# Side-chain swaps in a minibinder against a Planctomycetota ribonuclease

The starting design was a helical minibinder of 68 residues, modelled against a ribonuclease from Planctomycetota. All structures and binding effects described here were computed, not measured.

Starting design: MTKEEFERAVEKLVRKLLKKYGVLKEFHPFVRRSLAHFIYKNGGTDDLEIIRSYLIDLLDQFEQIPSR

Target sequence: MPPDLIINVDGGSRGNPGPAATGIIIATPDGIEILTRGEFIGEATNNVAEYRALIDALNRAPDYLRKVAAPELEVRSDSELLVKQMKGEYRIKNAGLKPLAIEAQRLMKAFRKVTFVHIYREANERADKLCNRAMNTRGVVEELD

The two are predicted to dock like this:
């Protein structure tokens, strides 16, 4: 069965750590983007920013699922580390990422199923654009052109 | 620094850190793919210190589980 929402997440930093932002897109399975959002998050490592984007998306997804009894999500990320860690294929060693992964797992309990798909950066360009614009403006970006 | 000189410097750094952290060979491709991805997201950074910082951060964040 197709998921109820398809979600693209991206995080990045300039430096590691450095100025960092998140970019998320929540869309219907037929490709209608219902939320696009970039947010500057201050100073973070690249991997922290990737997890912060996931958490932001999981926090917001329920707002678009109020009439769905047992919602299923597909989360797309170009971070191979994040995808492997969230699928349980790699364990999380670092104390800085572990709390973020635990929070993501906690948020996932609101859904019947959350599937993680690793995609290449070319397939994640719109989320990357939100992220970069949020870093440039040091603010919140809610639209792409 | 030329693109070729930079790429050689990055390769030398990667080999050094993989050895220092005792990274099992089966995880070398993952580390290299993760670095390549990071570099492209940063607009093709030419700052070796940023690359070093990312590699250390990555190698500190996952646990190698031998396949044997």
């Amino acid at each position: 069965m197709p998921p109820d929402l398809i979600i693209n997440v991206d995080g990045g930093s300039r430096g590691n750590p450095g100025p960092a932002a998140t970019g998320i897109i929540i869309a219907t399975p037929d490709g209608i983007e219902i939320l696009t959002r970039g947010e500057f998050i201050g100073e973070a490592t690249n991997n922290v920013a990737e997890y912060r984007a996931l958490i932001d998306a999981l926090n917001r997804a329920p707002d678009y699922l109020r009439k769905v009894a047992a919602p299923e999500l597909e989360v797309r990320s170009d971070s191979e580390l994040l995808v492997k860690q969230m699928k349980g294929e790699y364990r999380i060693k670092n104390a800085g990422l572990k709390p973020l992964a635990i929070e993501a797992q906690r948020l996932m309990k609101a859904f019947r199923k959350v599937t993680f798909v690793h995609i290449y950066r070319e397939a994640n360009e719109r989320a990357d654009k939100l992220c970069n614009r949020a870093m440039n403006t040091r603010g919140v970006v809610e639209e792409l052109d | 620094m030329t693109k070729e000189e930079f790429e050689r410097a990055v390769e030398k750094l990667v080999r050094k850190l993989l050895k220092k952290y005792g990274v099992l060979k089966e995880f070398h491709p993952f580390v290299r793919r993760s670095l390549a991805h990071f570099i492209y997201k940063n607009g093709g950074t030419d700052d070796l210190e940023i690359i070093r910082s990312y590699l250390i951060d990555l190698l500190d964040q996952f646990e190698q589980i031998p396949s044997r």

The binder sat on the target through helices 2 and 3 and the following loop. On helix 2, K41 formed salt bridges with an acidic cluster of target D10, E50 and D78, while R33 paired with target E80. Binder F27, F30 and L58 shared a hydrophobic patch around target L81 and Y90. Helix 3 ran from target G15 and N16 past T45 toward K93 and N94, and the binder's loop lay against target R91.

Each design was made from the best so far, called the reference, and compared with it. Swaps carried forward only when their design became the reference.

## 1. I50M + F62I

Binder I50 rested on target G15, while F62 only brushed target L81, Q85, Y90, R91 and K93. The design underperformed in silico. No reliable pose emerged, so its new contacts were unknown. The ring at 62 may have mattered more than its light contacts suggested, although I50M could also have been responsible.

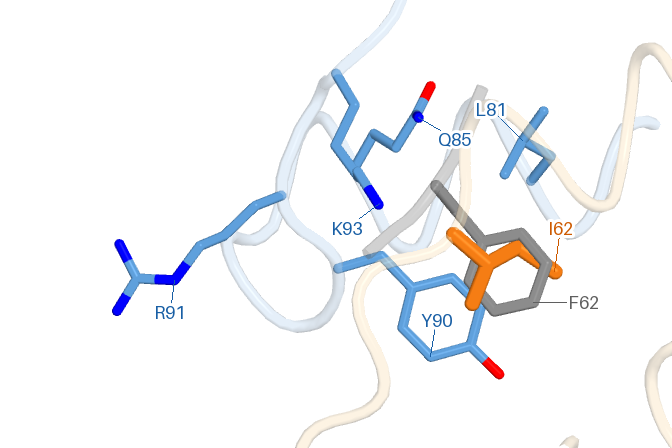
F62I near target L81, Q85, Y90, R91 and K93, with the old side chain gray, the new one orange and target residues blue. Only one of the repeated predictions is pictured each time, with dashes for its possible hydrogen bonds; the text follows the consensus of the predictions, so the two can differ.

## 2. F30Y + D57N + F62M

Binder F30 lay against target E80, L81 and Y90, D57 met target T45, and F62 grazed the area around target Y90. The modelled interface deteriorated sharply, and the binder could not be placed with confidence. Burying a new hydroxyl at 30 was one plausible cost, inseparable here from losing a charge and a ring elsewhere.

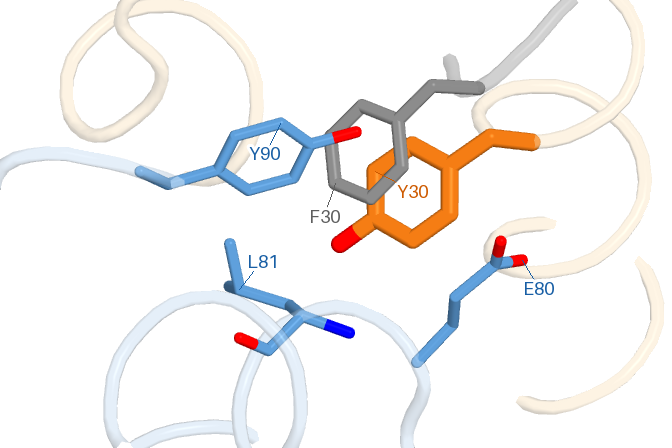
F30Y beside target E80, L81 and Y90.

## 3. F27V + Q61Y

Binder F27 touched target Y90. Q61 hydrogen-bonded to target N47, nestled against target L81, N94 and L97, and bonded through its backbone to target Q85 and K93. Binding was predicted to be weaker, with no dependable pose. Tyrosine may have been too bulky for the glutamine's place, or valine too short to reach target Y90.

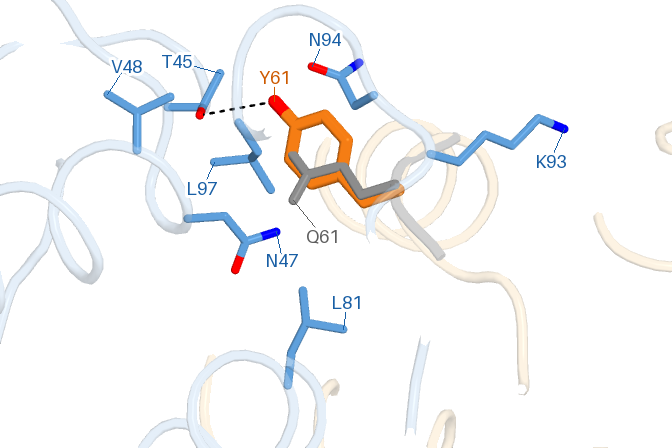
Q61Y among target N47, L81, K93, N94 and L97.

## 4. Y40E + Q61N

Binder Y40 leaned on target R121, and Q61 sat among target N47, L81, N94 and L97. This design outperformed the start in silico and became the reference.

E40 formed a salt bridge with target R121. The shorter N61 kept contact with target Q85 and L97 but gave up its other partners, while binder L59, F62 and E63 gained contacts with target K93. Binder N42 lost its hydrogen bond to target S13. The gain could have come from the new charge pair, a resettling around target K93, or both.

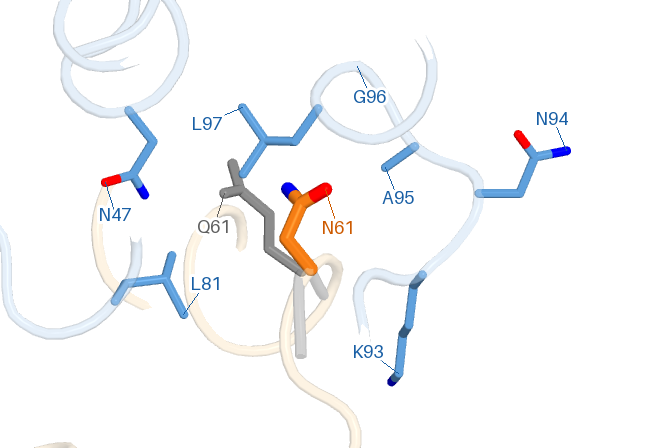
Q61N with target N47, L81 and the stretch from K93 to L97.

## 5. F38Y + K41L + E63K

Binder F38 contacted target N46, K41 engaged the acidic cluster and the backbone of target G11, and E63 lay along target R91 and K93. Predicted binding weakened greatly, and no trustworthy pose remained. Leucine cannot balance clustered carboxylates, making K41L a natural suspect, though a lysine at 63 might also have been repelled by its basic neighbours.

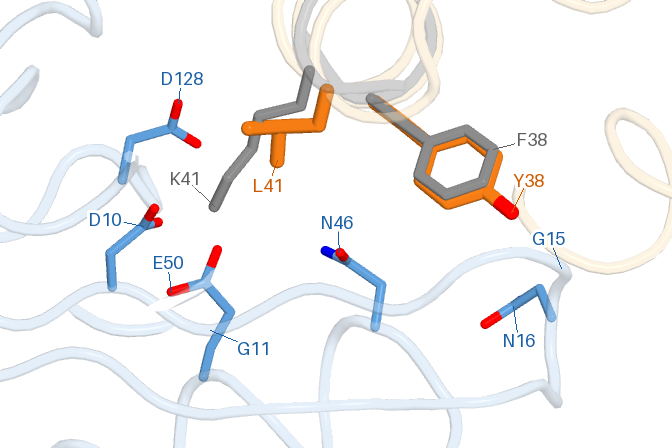
K41L and F38Y near target D10, G11, N46 and E50.

## 6. F38S + Y54L

The rings of binder F38 and Y54 covered target N46 and N16, respectively. With both replaced, the modelled interface deteriorated. S38 made a backbone hydrogen bond to target N46, and L54 still reached target N16. A few contacts appeared elsewhere, but K41 lost its bond to target G11 and D57 left target T45. The smaller side chains probably filled this region less well than flat rings.

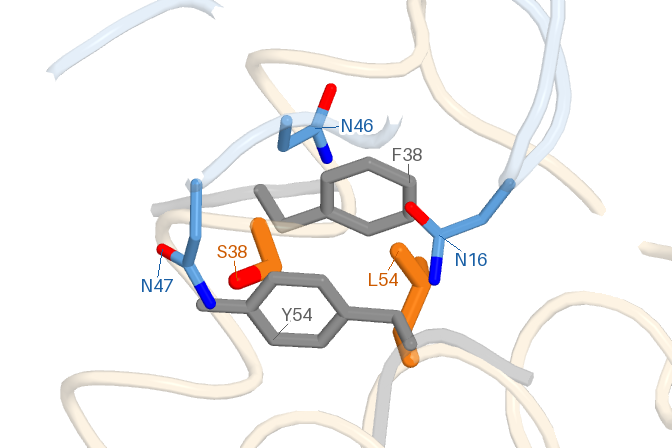
Y54L and F38S beside target N16, N46 and N47.

## 7. F38D + K41V

Binder F38 sat on target N46, while K41 reached target D10, E50 and D78. The design underperformed by a wide margin in silico, leaving its placement uncertain. Removing a positive charge and adding a negative one nearby likely made helix 2 a poor match for this acidic surface.

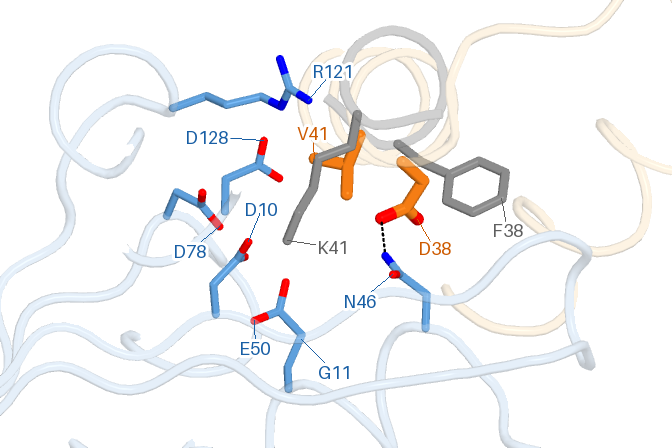
K41V and F38D with target D10, N46, E50 and D78.

## 8. F38I + S53T + Y54W

Binder F38 touched target N46, S53 hydrogen-bonded to the backbone of target N16, and Y54 rested on that same residue. Much weaker binding was predicted, without a credible pose to inspect. Isoleucine and threonine branch close to the backbone and tryptophan is large, so crowding was a possible cause.

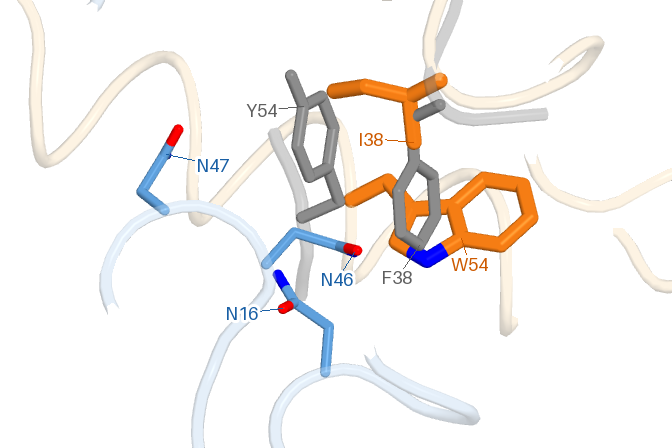
Y54W and F38I near target N16, N46 and N47.

## 9. F30Y + K41N

Binder F30 occupied the patch at target E80, L81 and Y90, and K41 paired with the acidic cluster. The modelled interface deteriorated, and the new contacts could not be resolved. Asparagine presumably lacked both the reach and the charge of lysine, although the added hydroxyl at 30 may have contributed.

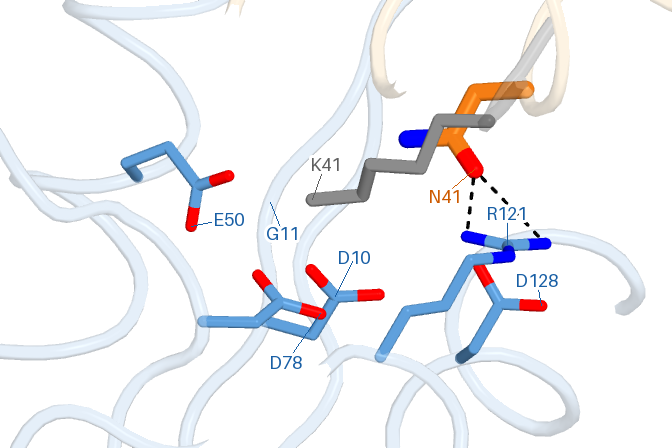
K41N facing target D10, G11, E50 and D78.

## 10. I50K + F62L

Binder I50 lay over target G15. In this reference, F62 pressed on target Y90 and made a backbone hydrogen bond to target K93. The design was predicted to bind far more weakly and found no convincing pose. A charge at 50 may have suited the glycine surface poorly, and leucine may not have replaced the contact between rings.

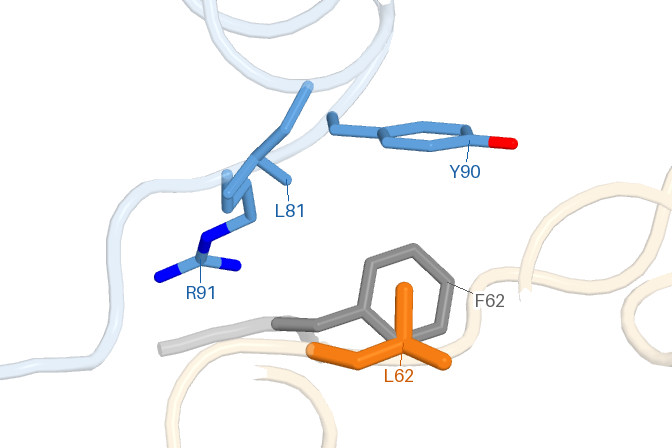
F62L next to target L81, Y90 and R91.

## 11. R33V + S67T

Binder R33 formed a salt bridge with target E80, whereas S67 had no lasting contact with the target. In silico, the pair underperformed severely, with no reliable placement. Loss of the salt bridge was the likelier explanation, since the other swap was a mild change in the tail, but neither was tested alone.

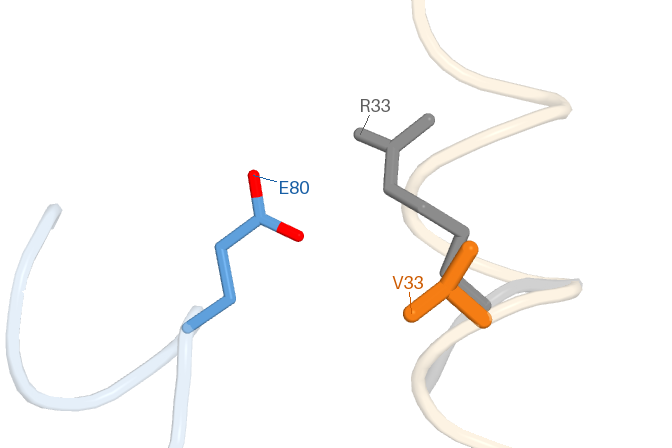
R33V opposite target E80.

## 12. K41Y + Y54H + E63D

Binder K41 held the acidic cluster, Y54 touched target N16, and E63 met target R91 and K93. A large deterioration of the modelled interface followed, and the pose was uncertain. As in every other design that replaced K41, the target's carboxylates lost their positive partner, which suggested a shared cause without isolating it.

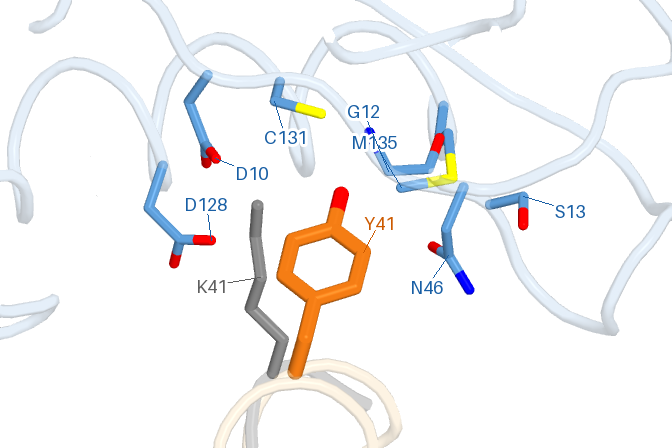
K41Y among target D10, S13, N46 and D128.

## 13. F27L + E40D

Binder F27 rested on target Y90, and E40 paired with target R121. Predicted binding was essentially unchanged, so the reference stayed. L27 still touched target Y90, and D40 kept the salt bridge, although it lay near the like charge of target E122. Contacts around binder 59 to 62 were rearranged. Both swaps preserved the general chemistry of their positions, which probably explained the tolerance.

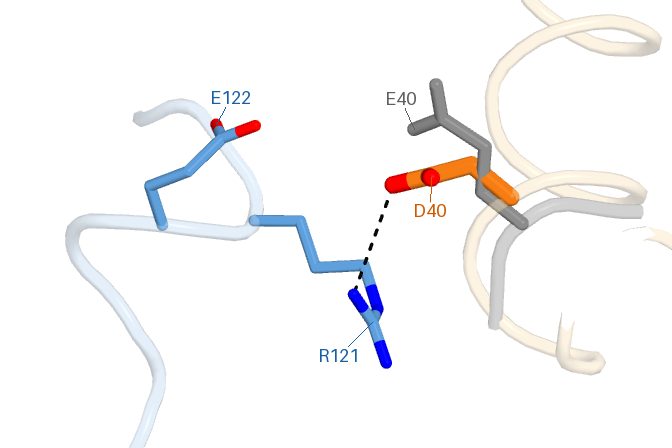
E40D beside target R121 and E122.

## 14. D57T + F62Y + S67R

Binder D57 touched target T45 and hydrogen-bonded to target N47, F62 contacted target Y90 and K93, and S67 had no regular partner. The design fell far short of the reference in silico and gave no dependable pose. Threonine may have broken the bond to target N47, or the hydroxyl at 62 may have lacked room.

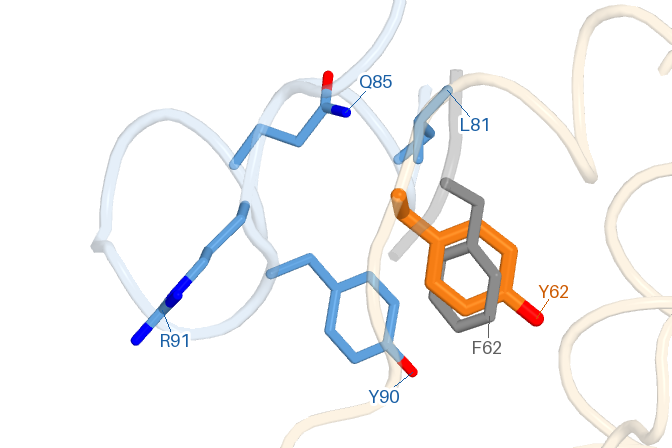
F62Y with target L81, Q85, Y90 and R91.

## 15. S53G + Y54M

Binder S53 and Y54 both engaged target N16, through a hydrogen bond and ring packing, respectively. The design was predicted to bind more weakly, and its contacts were too uncertain to read. Glycine has no hydroxyl and tends to loosen helices, while methionine offers no flat face, so either could have weakened the hold on this target loop.

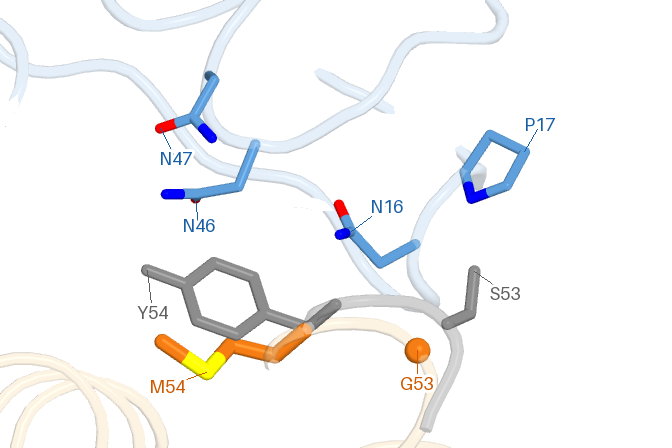
Y54M and S53G near target N16, P17, N46 and N47.

## 16. E40I + D57F

Binder E40 bridged to target R121, and D57 met target T45 and N47. The modelled interface deteriorated greatly, leaving no well-defined pose. Both swaps put hydrophobic groups opposite polar partners, which likely sacrificed the salt bridge and the hydrogen bond together.

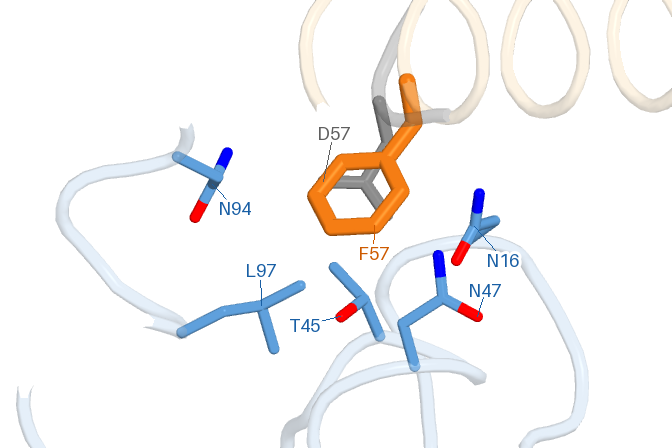
D57F among target N16, T45, N47, N94 and L97.

## 17. H37N + N42Q

Binder H37 hydrogen-bonded to the side chain and backbone of target D78, while N42 only skimmed target S13, R14 and G15. The modelled interface improved, and this design became the reference, retaining Y40E + Q61N.

Q42 hydrogen-bonded to the backbone of target S13 and G15. N37 kept only the bond to the backbone of target D78, and F62 lost its bond to target K93. Glutamine's extra methylene plausibly brought its amide within reach of the target loop, though H37N may have shared the credit.

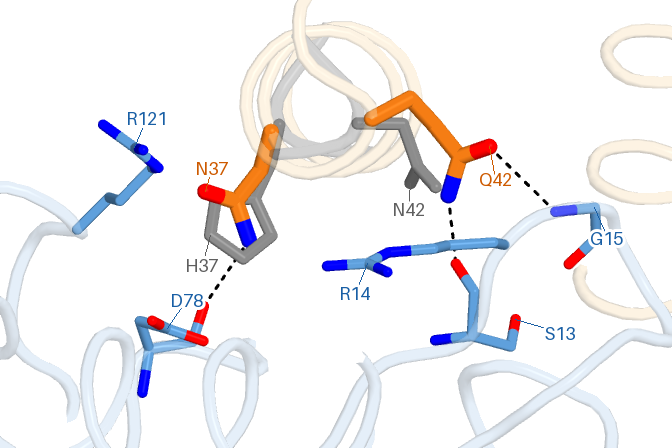
H37N and N42Q with target S13, R14, G15 and D78.

## 18. E40F + L58F + E63D

In the new reference, binder E40 lay near the like charge of target E122, L58 touched target L81, and E63 formed a salt bridge with target R91. The design underperformed in silico.

F40 rested on target R121, while F58 and D63 kept their predecessors' partners. In the tail, I65 left target R91 and S67 gained a hydrogen bond to the backbone of target G88. These contacts did not clearly explain the decline.

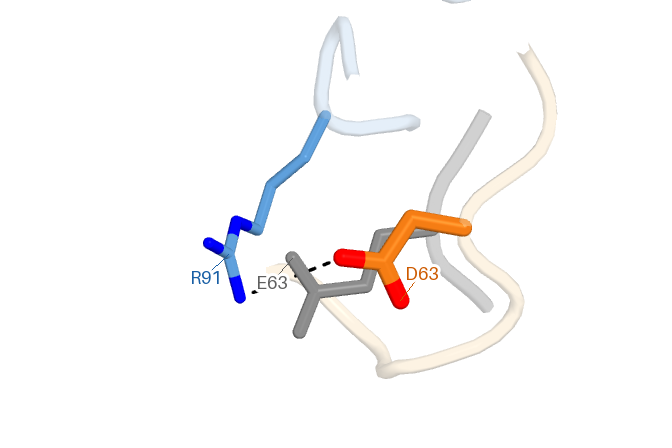
E63D opposite target R91.

## 19. L18M + Y54F + D60K

Binder L18, on helix 1, had no persistent target contact. Y54 lay on target N16, and D60 made a backbone hydrogen bond to target N94. The design was predicted to bind more tightly and became the reference.

F54 touched both target N16 and N46, K60 lay against target N94, and M18 still had no partner. Binder D57 gained hydrogen bonds to target N94, and N61 now bonded to target Q85 through its side chain. Packing was lost between N61 and target L97, and between E63 and target R91. Shedding the hydroxyl may have let the ring settle better, but the swaps were not separated.

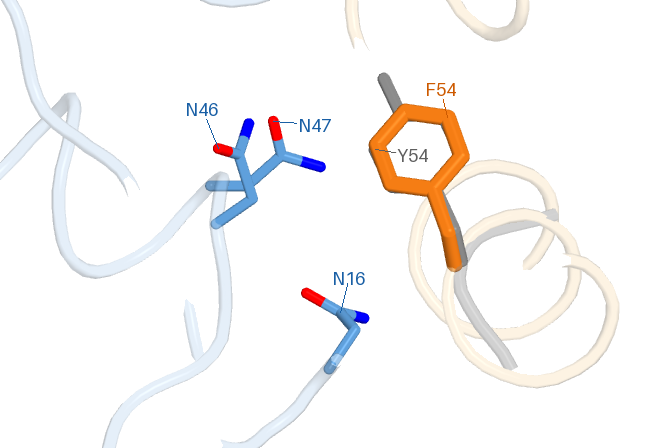
Y54F beside target N16, N46 and N47.

## The final design and what the target favored

Design 19 was the best overall, combining L18M + H37N + Y40E + N42Q + Y54F + D60K + Q61N. It far outperformed the start in silico, and its interface was predicted with confidence.

Final sequence: MTKEEFERAVEKLVRKLMKKYGVLKEFHPFVRRSLANFIEKQGGTDDLEIIRSFLIDLLKNFEQIPSR

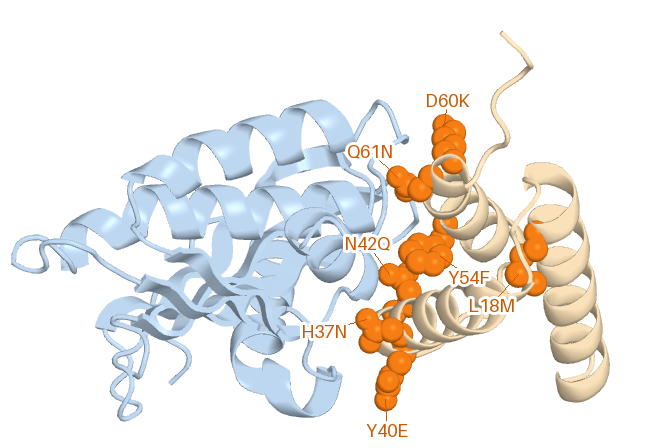
The whole final complex, with the target pale blue, the binder pale orange and side chains that differ from the start as orange spheres.

Because swaps always came in groups, preferences at single positions remained inferences. The predictions favored charge matching along helix 2: lysine at 41 for target D10, E50 and D78, arginine at 33 for target E80, and an acid at 40 for target R121.

For packing, they favored phenylalanine at 30 and 62 around target Y90, and at 38 and 54 around target N46 and N16. Isoleucine at 50 and leucine at 58 completed that surface, and position 27 appeared to accept leucine as well as phenylalanine.

At polar sites, the favored design offered hydrogen-bonding groups of suitable length: glutamine at 42 and serine at 53 for the target's S13 to N16 backbone, asparagine at 37 and 61, and aspartate at 57 for target N47 and N94, with lysine at 60 alongside.

The predictions argued against neutralizing 33 or 41, placing hydrophobic groups at 40 or 57, removing the rings at 38, 54 or 62, and adding hydroxyls to the phenylalanines at 30, 38 or 62.